Engineer: The target is a bacterial Roadblock/LAMTOR2 domain-containing protein.

Target sequence: MMHRDPVPFLGPQEQQRLEQLITWYMDEAGLRAALLVDRTGRLLGSVGETDFDGTAFATLVAADFAAGDQLAVLLGEEDVSALCHHGEHRSMYLSDVGGRAILVALFDGRTTLGMVRLKARTVVPELAGLFAELARDGARTPGPLDPGWVSEAESEIDRLFAD

Starting minibinder: SNEEARRAMRILNLMAYVMQDAPDFLYYFGIISELQQILIEEVEKGTFDLKEFKRRHADKLQALRKRSFEILAEIAAQ

The predicted pose of the binder on its target:
């Protein structure tokens, strides 16, 4: 079963904690950049060097991971915990974060997939814990449990259908 | 424009997110994935036009909207 709850609203302290965690990941794993993306394609945080539009990239990452989840279901698995894209010059490692977000590691030959995966095992539970604690606070979590979110979602979807 | 394409992609992702727990998710996700692939290809070729994209895929987009709004109504009723 896919873990697809929205990312809770992040106050200033939680945003700082998030940025500290993904900075740690980038530094410890030797990454070029680290990004955190929610399942709707919103960019939650970004550190390091990117030569592309992070917002556009986040949209594509969310779509990619959703497709991977469906492939896992077809294969009799519950969902995807990680995906790797190996490129000629750069590679990308995507990790599920508590069913709420996707941690993106961009790296090249200065590090290895093994190191990237090793450090993800440390940081992913910390990020998942942060989101789980915020979800328990409930009152500030934007998403399906918030009545205003349904109206906002309908409005945003209809922007595609407006002339 | 690239901004219009990015918003269209985000809205397609939002619909997938809305439908993610529905029993018929795979059917609609196939439609979403097809449209996202077409959109990406047109942006890469420099041929993407939002009005024309909406016209060519109107039936699919309307089916996605209908199903998304049914699910959102169910969520709101909880």
């Amino acid at each position: 079963m896919m873990h697809r709850d929205p990312v809770p609203f992040l106050g200033p302290q939680e945003q700082q904690r998030l940025e500290q965690l993904i900075t740690w990941y980038m530094d410890e794993a030797g990454l070029r950049a680290a990004l955190l993306v929610d399942r709707t394609g919103r960019l939650l945080g970004s550190v390091g060097e990117t030569d592309f539009d992070g917002t556009a990239f986040a949209t594509l990452v969310a779509a990619d991971f959703a497709a991977g989840d469906q492939l896992a279901v077809l294969l009799g698995e519950e969902d995807v915990s990680a995906l790797c894209h190996h490129g000629e010059h750069r590679s990308m490692y995507l990790s599920d974060v508590g069913g709420r977000a996707i941690l993106v590691a961009l790296f090249d030959g200065r590090t290895t997939l093994g190191m990237v995966r090793l450090k993800a095992r440390t940081v992913v539970p910390e990020l998942a814990g942060l989101f789980a604690e915020l979800a328990r606070d409930g009152a500030r979590t934007p998403g399906p449990l918030d009545p205003g979110w349904v109206s906002e979602a309908e409005s945003e979807i209809d922007r595609l259908f407006a002339d | 424009s690239n901004e219009e394409a990015r918003r269209a992609m985000r809205i397609l992702n939002l619909m997938a997110y809305v439908m993610q727990d529905a029993p018929d998710f795979l059917y609609y996700f196939g439609i979403i994935s097809e449209l996202q692939q077409i959109l990406i290809e047109e942006v890469e070729k420099g041929t993407f036009d939002l009005k024309e994209f909406k016209r060519r895929h109107a039936d699919k987009l309307q089916a996605l909207r209908k199903r998304s709004f049914e699910i959102l109504a169910e969520i709101a009723a909880q």

Analyst: Structures and binding outcomes here are all computed; nothing has been measured.

Engineer: The first trial is Arg6Leu + Asp21Glu. Binder Arg6 forms a salt bridge with target Asp53 and touches Ala56, while Asp21 has no steady partner. What happens?

Analyst: It ranks about the same, so the starting design stays as the template. Leucine cannot keep the salt bridge, but the variant's placement is too uncertain to interpret.

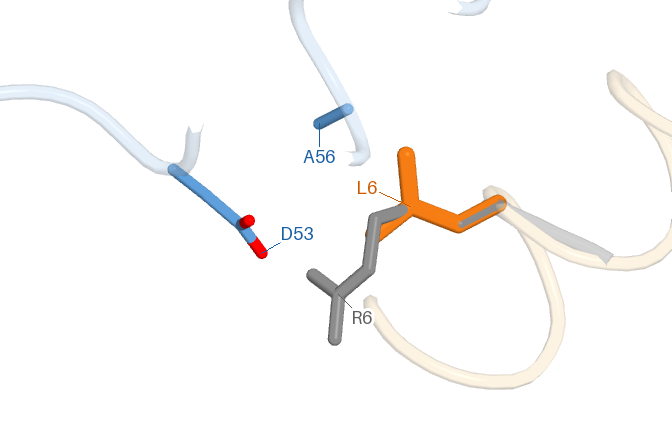
Arg6Leu overlaid on the earlier pose near target Asp53 and Ala56, with the old side chain gray, the new one orange and target residues blue. Each close-up shows one of several predicted models, with close polar atoms joined by dashes; the text follows the consensus of the predictions, so the two can differ.

Engineer: And Phe29Leu + Gln36Lys, in the binder's second helix? Phe29 rests on target Ala67, and Gln36 grazes Ala63.

Analyst: The pair is predicted to bind more tightly and becomes the template. Leu29 meets target Thr59, Ala62 and Ala63, while Lys36 brushes Thr40, Gly41 and Thr59. Leucine may fit these small side chains better than a rigid ring, though either mutation could be responsible.

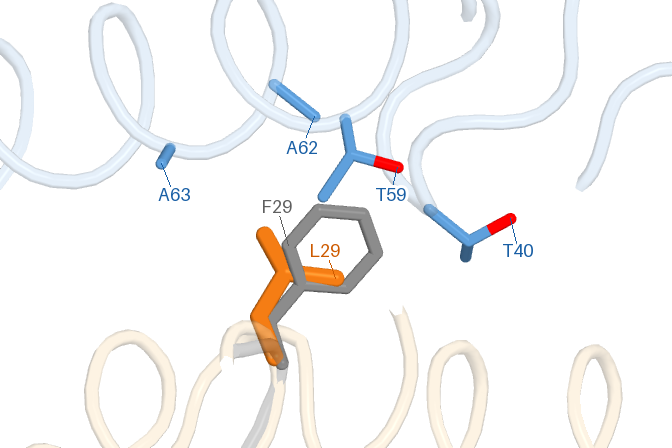
Phe29Leu, with the old binder overlaid on the new pose, beside target Thr40, Thr59, Ala62 and Ala63.

Engineer: What about Gln37Asp + Leu72Lys? Gln37 hydrogen-bonds to target Asp53, and Leu72, in the third helix, lies against target Val150, Ala153 and Glu154.

Analyst: That is expected to hurt badly. No reliable pose emerges, but aspartate could repel target Asp53, and lysine would bring charge onto a largely nonpolar patch.

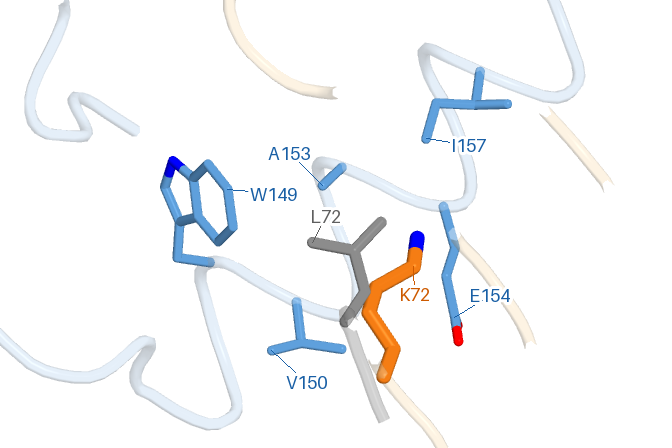
Leu72Lys with target Trp149, Val150, Ala153, Glu154 and Ile157.

Engineer: Next is Val18Met + Pro23Asn. Val18 just reaches target Trp149, and the backbone of loop residue Pro23 hydrogen-bonds to target Gln70.

Analyst: It ranks worse, with no dependable structure to explain why. Methionine might crowd the site, or losing proline might loosen the loop.

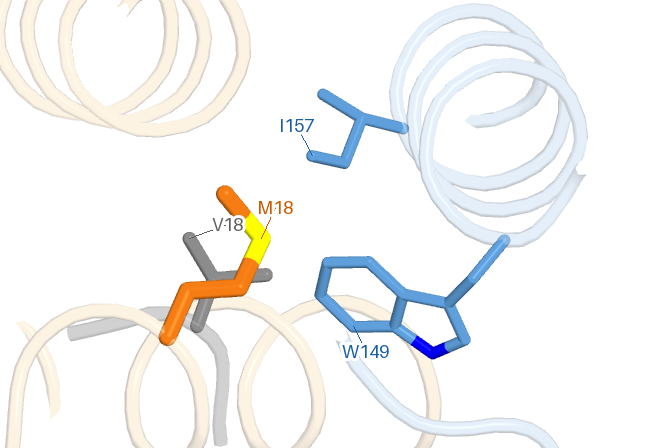
Val18Met beside target Trp149 and Ile157.

Engineer: How does Arg7Glu + Gly30Leu fare? Arg7, in the first helix, sits near target Arg159, and Gly30 has no consistent contact.

Analyst: A large boost to binding is predicted, and both mutations enter the template. Glu7 forms a salt bridge with target Arg159, despite nearby Glu156, and Leu30 lightly touches target Ala63. Relieving repulsion between the arginines probably contributes, and replacing glycine may steady the second helix.

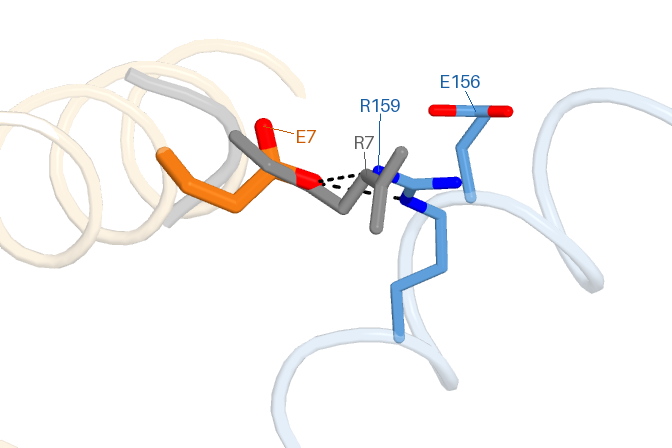
Arg7Glu with target Glu156 and Arg159.

Engineer: Consider Arg10Glu + Tyr17Ala + Ile40Glu. Arg10 forms salt bridges with target Asp5 and Glu156. Tyr17 contacts target Val7, Pro8, Thr40 and Trp149 and hydrogen-bonds to the Pro142 backbone. Ile40 covers target Asp53, Thr55 and Ala56.

Analyst: This variant is predicted to bind far more weakly. Glu10 pairs with target Arg42 instead, and Ala17 keeps only Thr40. Glu40 gains hydrogen bonds but puts its charge beside target Asp53. Lost ring packing and charge repulsion are both plausible causes.

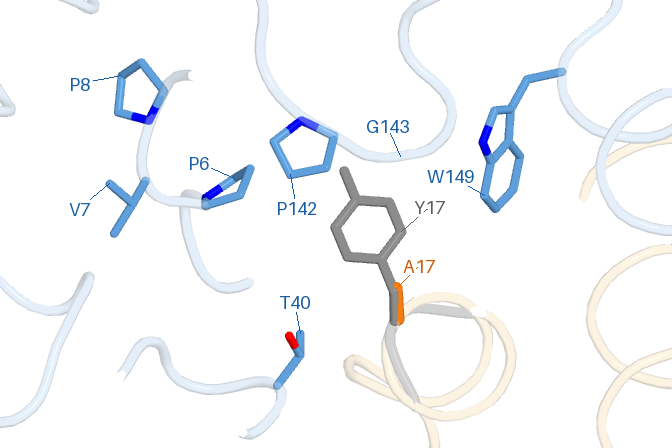
Tyr17Ala amid target Val7, Pro8, Thr40, Pro142 and Trp149.

Engineer: What of Ala8Ile + Asn13Ala + Phe69Tyr? Ala8 grazes target Leu160, Asn13 leans on target Arg42, and Phe69 lies across target Glu154, Ile157 and Asp158.

Analyst: It ranks much worse. Ile8 packs against target Leu160, but Ala13 loses Arg42. Tyr69 hydrogen-bonds to target Asp158 and the Glu154 backbone while leaving Ile157. Those bonds may not repay the lost packing, though the mutations' effects cannot be separated.

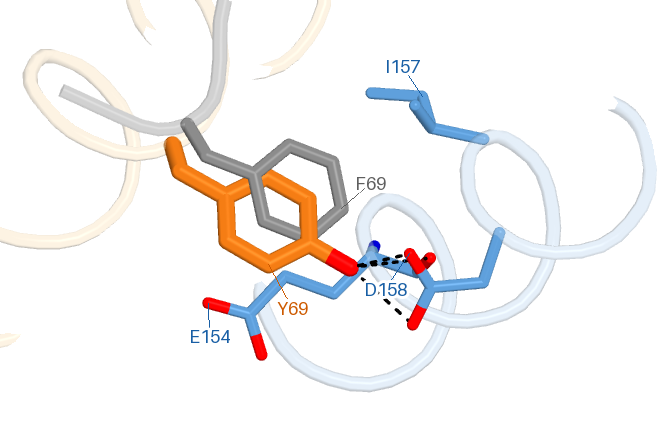
Phe69Tyr with target Glu154, Ile157 and Asp158.

Engineer: Now Tyr17His + Leu29Gln. Tyr17 sits among target Val7, Pro8, Thr40 and Trp149, and Leu29 against target Thr59, Ala62 and Ala63.

Analyst: Predicted binding diminishes sharply, and the pose is unresolved. Both replacements are more polar, which presumably suits these mostly hydrophobic contacts poorly.

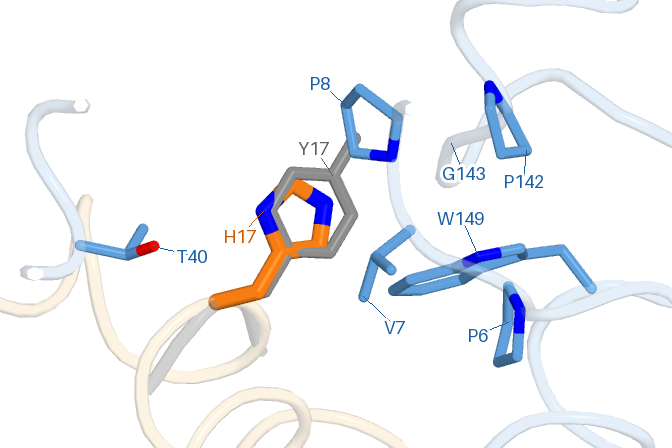
Tyr17His overlaid on the earlier pose, among target Val7, Pro8, Thr40, Pro142 and Trp149.

Engineer: And Tyr17Phe + Gln62Ile? Besides its packing, Tyr17 has that bond to the target's Pro142 backbone. Gln62 only skims target Phe161.

Analyst: The pair is expected to hurt. Phe17 touches target Pro144 and Trp149, losing the hydrogen bond along with Val7, Pro8 and Thr40. Ile62 still just skims target Phe161. The tyrosine hydroxyl may hold the ring in place, though Gln62Ile could share the cost.

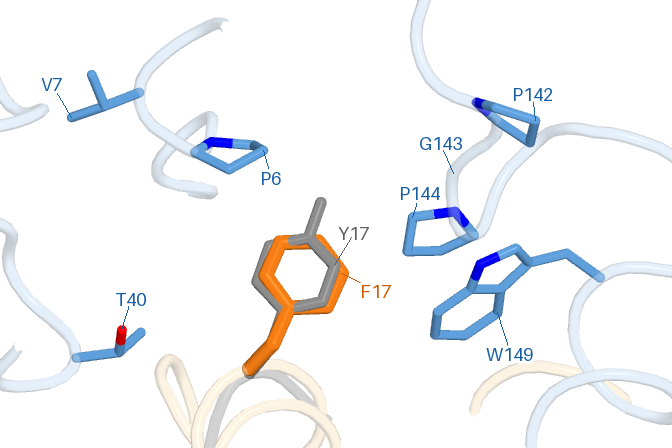
Tyr17Phe with target Val7, Thr40, Pro142, Pro144 and Trp149.

Engineer: What comes of Leu61Phe + Ser68Leu, in the third helix? Leu61 rests on target Phe161, and Ser68 has marginal contact with target Ile157.

Analyst: It ranks far worse. Phe61 reaches target Leu160 as well as Phe161, and Leu68 presses on Ile157. Elsewhere, binder Met9 loses target Thr55 and binder Leu29 loses target Thr59, so the extra bulk may shift the binder.

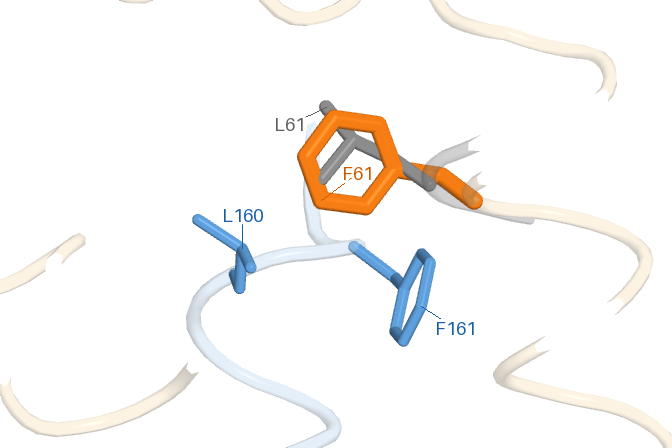
Leu61Phe beside target Leu160 and Phe161.

Engineer: Suppose the trial is Leu26His + Leu61Phe. Leu26 touches target Ala63 and Ala67, and the template's Leu61 touches Phe161.

Analyst: Predicted binding is essentially unchanged, so the template stays. His26 adds target Ala66, and Phe61 again adds Leu160. Phe61 seems tolerable, which points to Ser68Leu as the previous trial's problem, unless His26 compensates here.

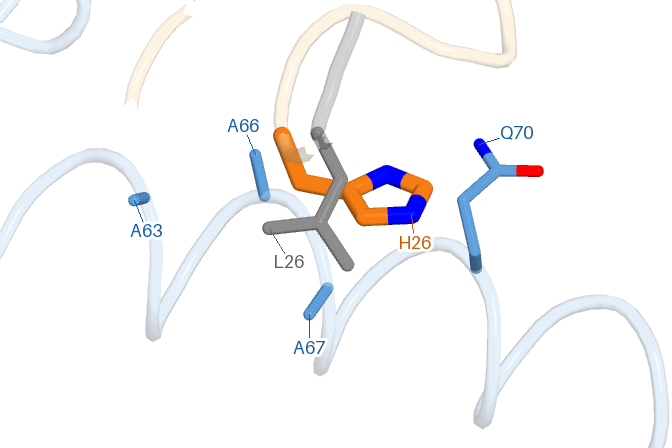
Leu26His with target Ala63, Ala66, Ala67 and Gln70.

Engineer: Then Glu7Leu + Ala8Val + Lys54Asn? Glu7 pairs with target Arg159 but lies near Glu156. Ala8 grazes target Leu160, and Lys54 hydrogen-bonds to the target backbone at Leu160 and Ala162.

Analyst: These are expected to help greatly, and the variant becomes the template. Leu7 packs against target Arg159, Val8 still only grazes Leu160, and Asn54 keeps the Leu160 backbone bond. The salt bridge appears dispensable: leucine can lie along arginine's hydrocarbon stem without repelling either charge. No single mutation can take the credit, however.

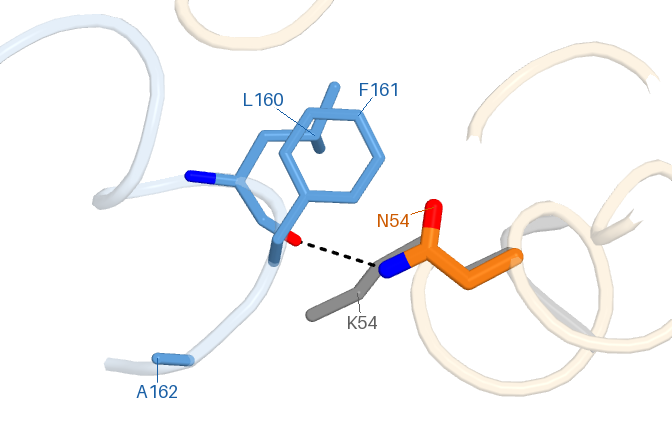
Lys54Asn near target Leu160, Phe161 and Ala162.

Engineer: How about Gln20Ser + Ile40Tyr? Gln20 contacts target Thr40, while binder Ile40 covers target Asp53, Thr55 and Ala56.

Analyst: Much weaker binding is predicted. Ser20 retains target Thr40, but Tyr40 touches only Asp53. Together with the glutamate variant, this suggests a compact nonpolar side chain fits best, although neither trial changes binder position 40 alone.

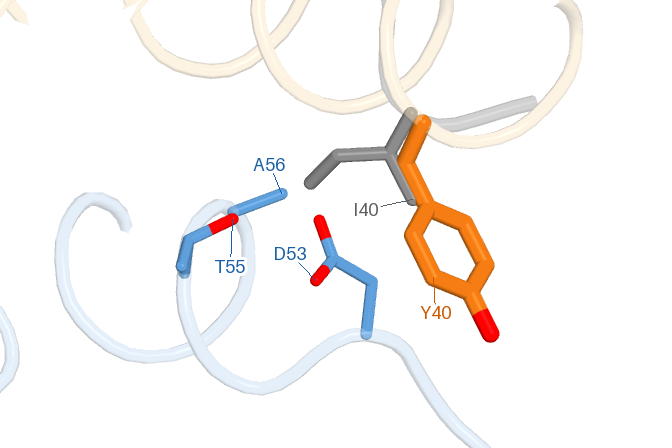
Ile40Tyr with target Asp53, Thr55 and Ala56.

Engineer: And Ile32Val + Leu72Gln? Ile32 brushes target Thr59, and Leu72 nestles against target Trp149, Val150, Ala153 and Glu154.

Analyst: The design ranks far worse and has no trustworthy pose. Glutamine, like lysine earlier, would put a polar group on that greasy patch, though the smaller Val32 may also matter.

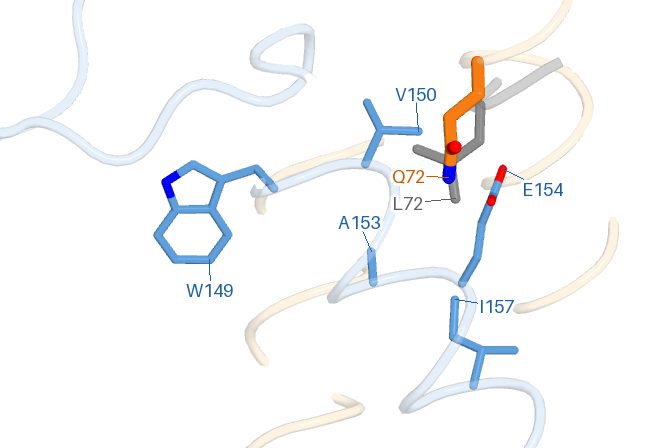
Leu72Gln with target Trp149, Val150, Ala153, Glu154 and Ile157.

Engineer: What about Asn13Thr + Ala16Val, in the first helix? Asn13 touches target Arg42, and Ala16 touches target Thr40.

Analyst: They are predicted to diminish binding substantially. Thr13 loses target Arg42, as alanine did, while Val16 stays on Thr40. Binder Leu14 also loses target Pro6 and Val7. Both newcomers branch close to the backbone, which may strain the helix or crowd the target's loop.

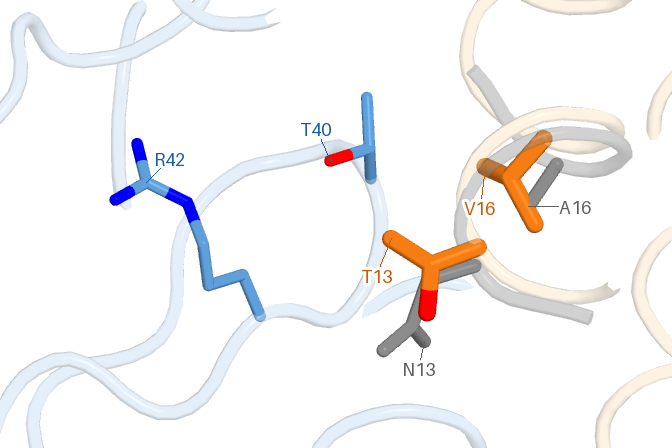
Ala16Val + Asn13Thr beside target Thr40 and Arg42.

Engineer: And Pro23Ile + Ile75Leu? Pro23 now scarcely meets target Gln70, and Ile75 sits against target Pro144 and Val150.

Analyst: This is expected to hurt considerably. Ile23 packs on target Gln70, but Leu75 makes only faint contact with Pro144 and Val150. Isoleucine's shape may fit better at 75, and both replacements of Pro23 appear in poorer designs, hinting that the loop needs its rigidity.

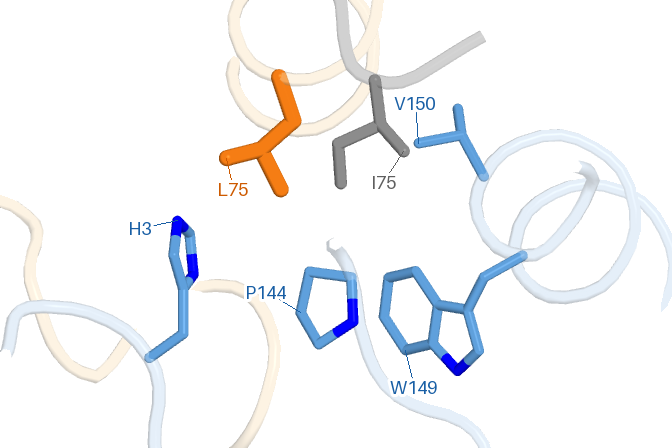
Ile75Leu with target His3, Pro144, Trp149 and Val150.

Engineer: Which design comes out best?

Analyst: The template carrying Arg7Leu + Ala8Val + Phe29Leu + Gly30Leu + Gln36Lys + Lys54Asn. It ranks far better than the start, with a confidently modelled interface.

Final sequence: SNEEARLVMRILNLMAYVMQDAPDFLYYLLIISELKQILIEEVEKGTFDLKEFNRRHADKLQALRKRSFEILAEIAAQ

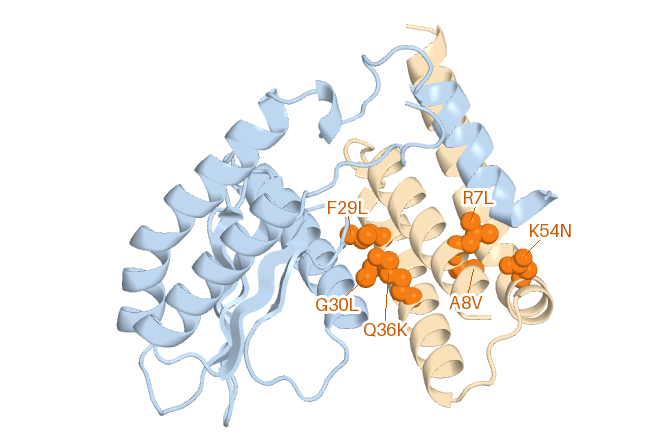
The final complex, with the target pale blue, the binder pale orange and side chains that differ from the start as orange spheres.

Engineer: So what does this target want from a binder?

Analyst: The predictions favor hydrophobic coverage of the target's helix from Trp149 to Phe161, supplied by binder Ile11, Leu14, Leu61, Phe69 and Leu72, with Ile75 at its edge. Against the target's Thr55 to Ala67 helix, they favor aliphatic side chains such as Leu29 and Ile40. Position 17 seems to need tyrosine, for both its ring and its hydroxyl.

Polar contacts border this packing in the model: binder Arg10 with target Glu156, binder Arg65 with target Asp158, and binder Lys36 with target Thr59. The better designs drop arginine at binder position 7, facing target Arg159, and keep Asn13, Ala16 and Pro23.

The predictions argue against polar residues at binder positions 29 and 72, acids near target Asp53, and added bulk at binder positions 40 and 68. Since every trial combines mutations, each of these preferences remains an inference.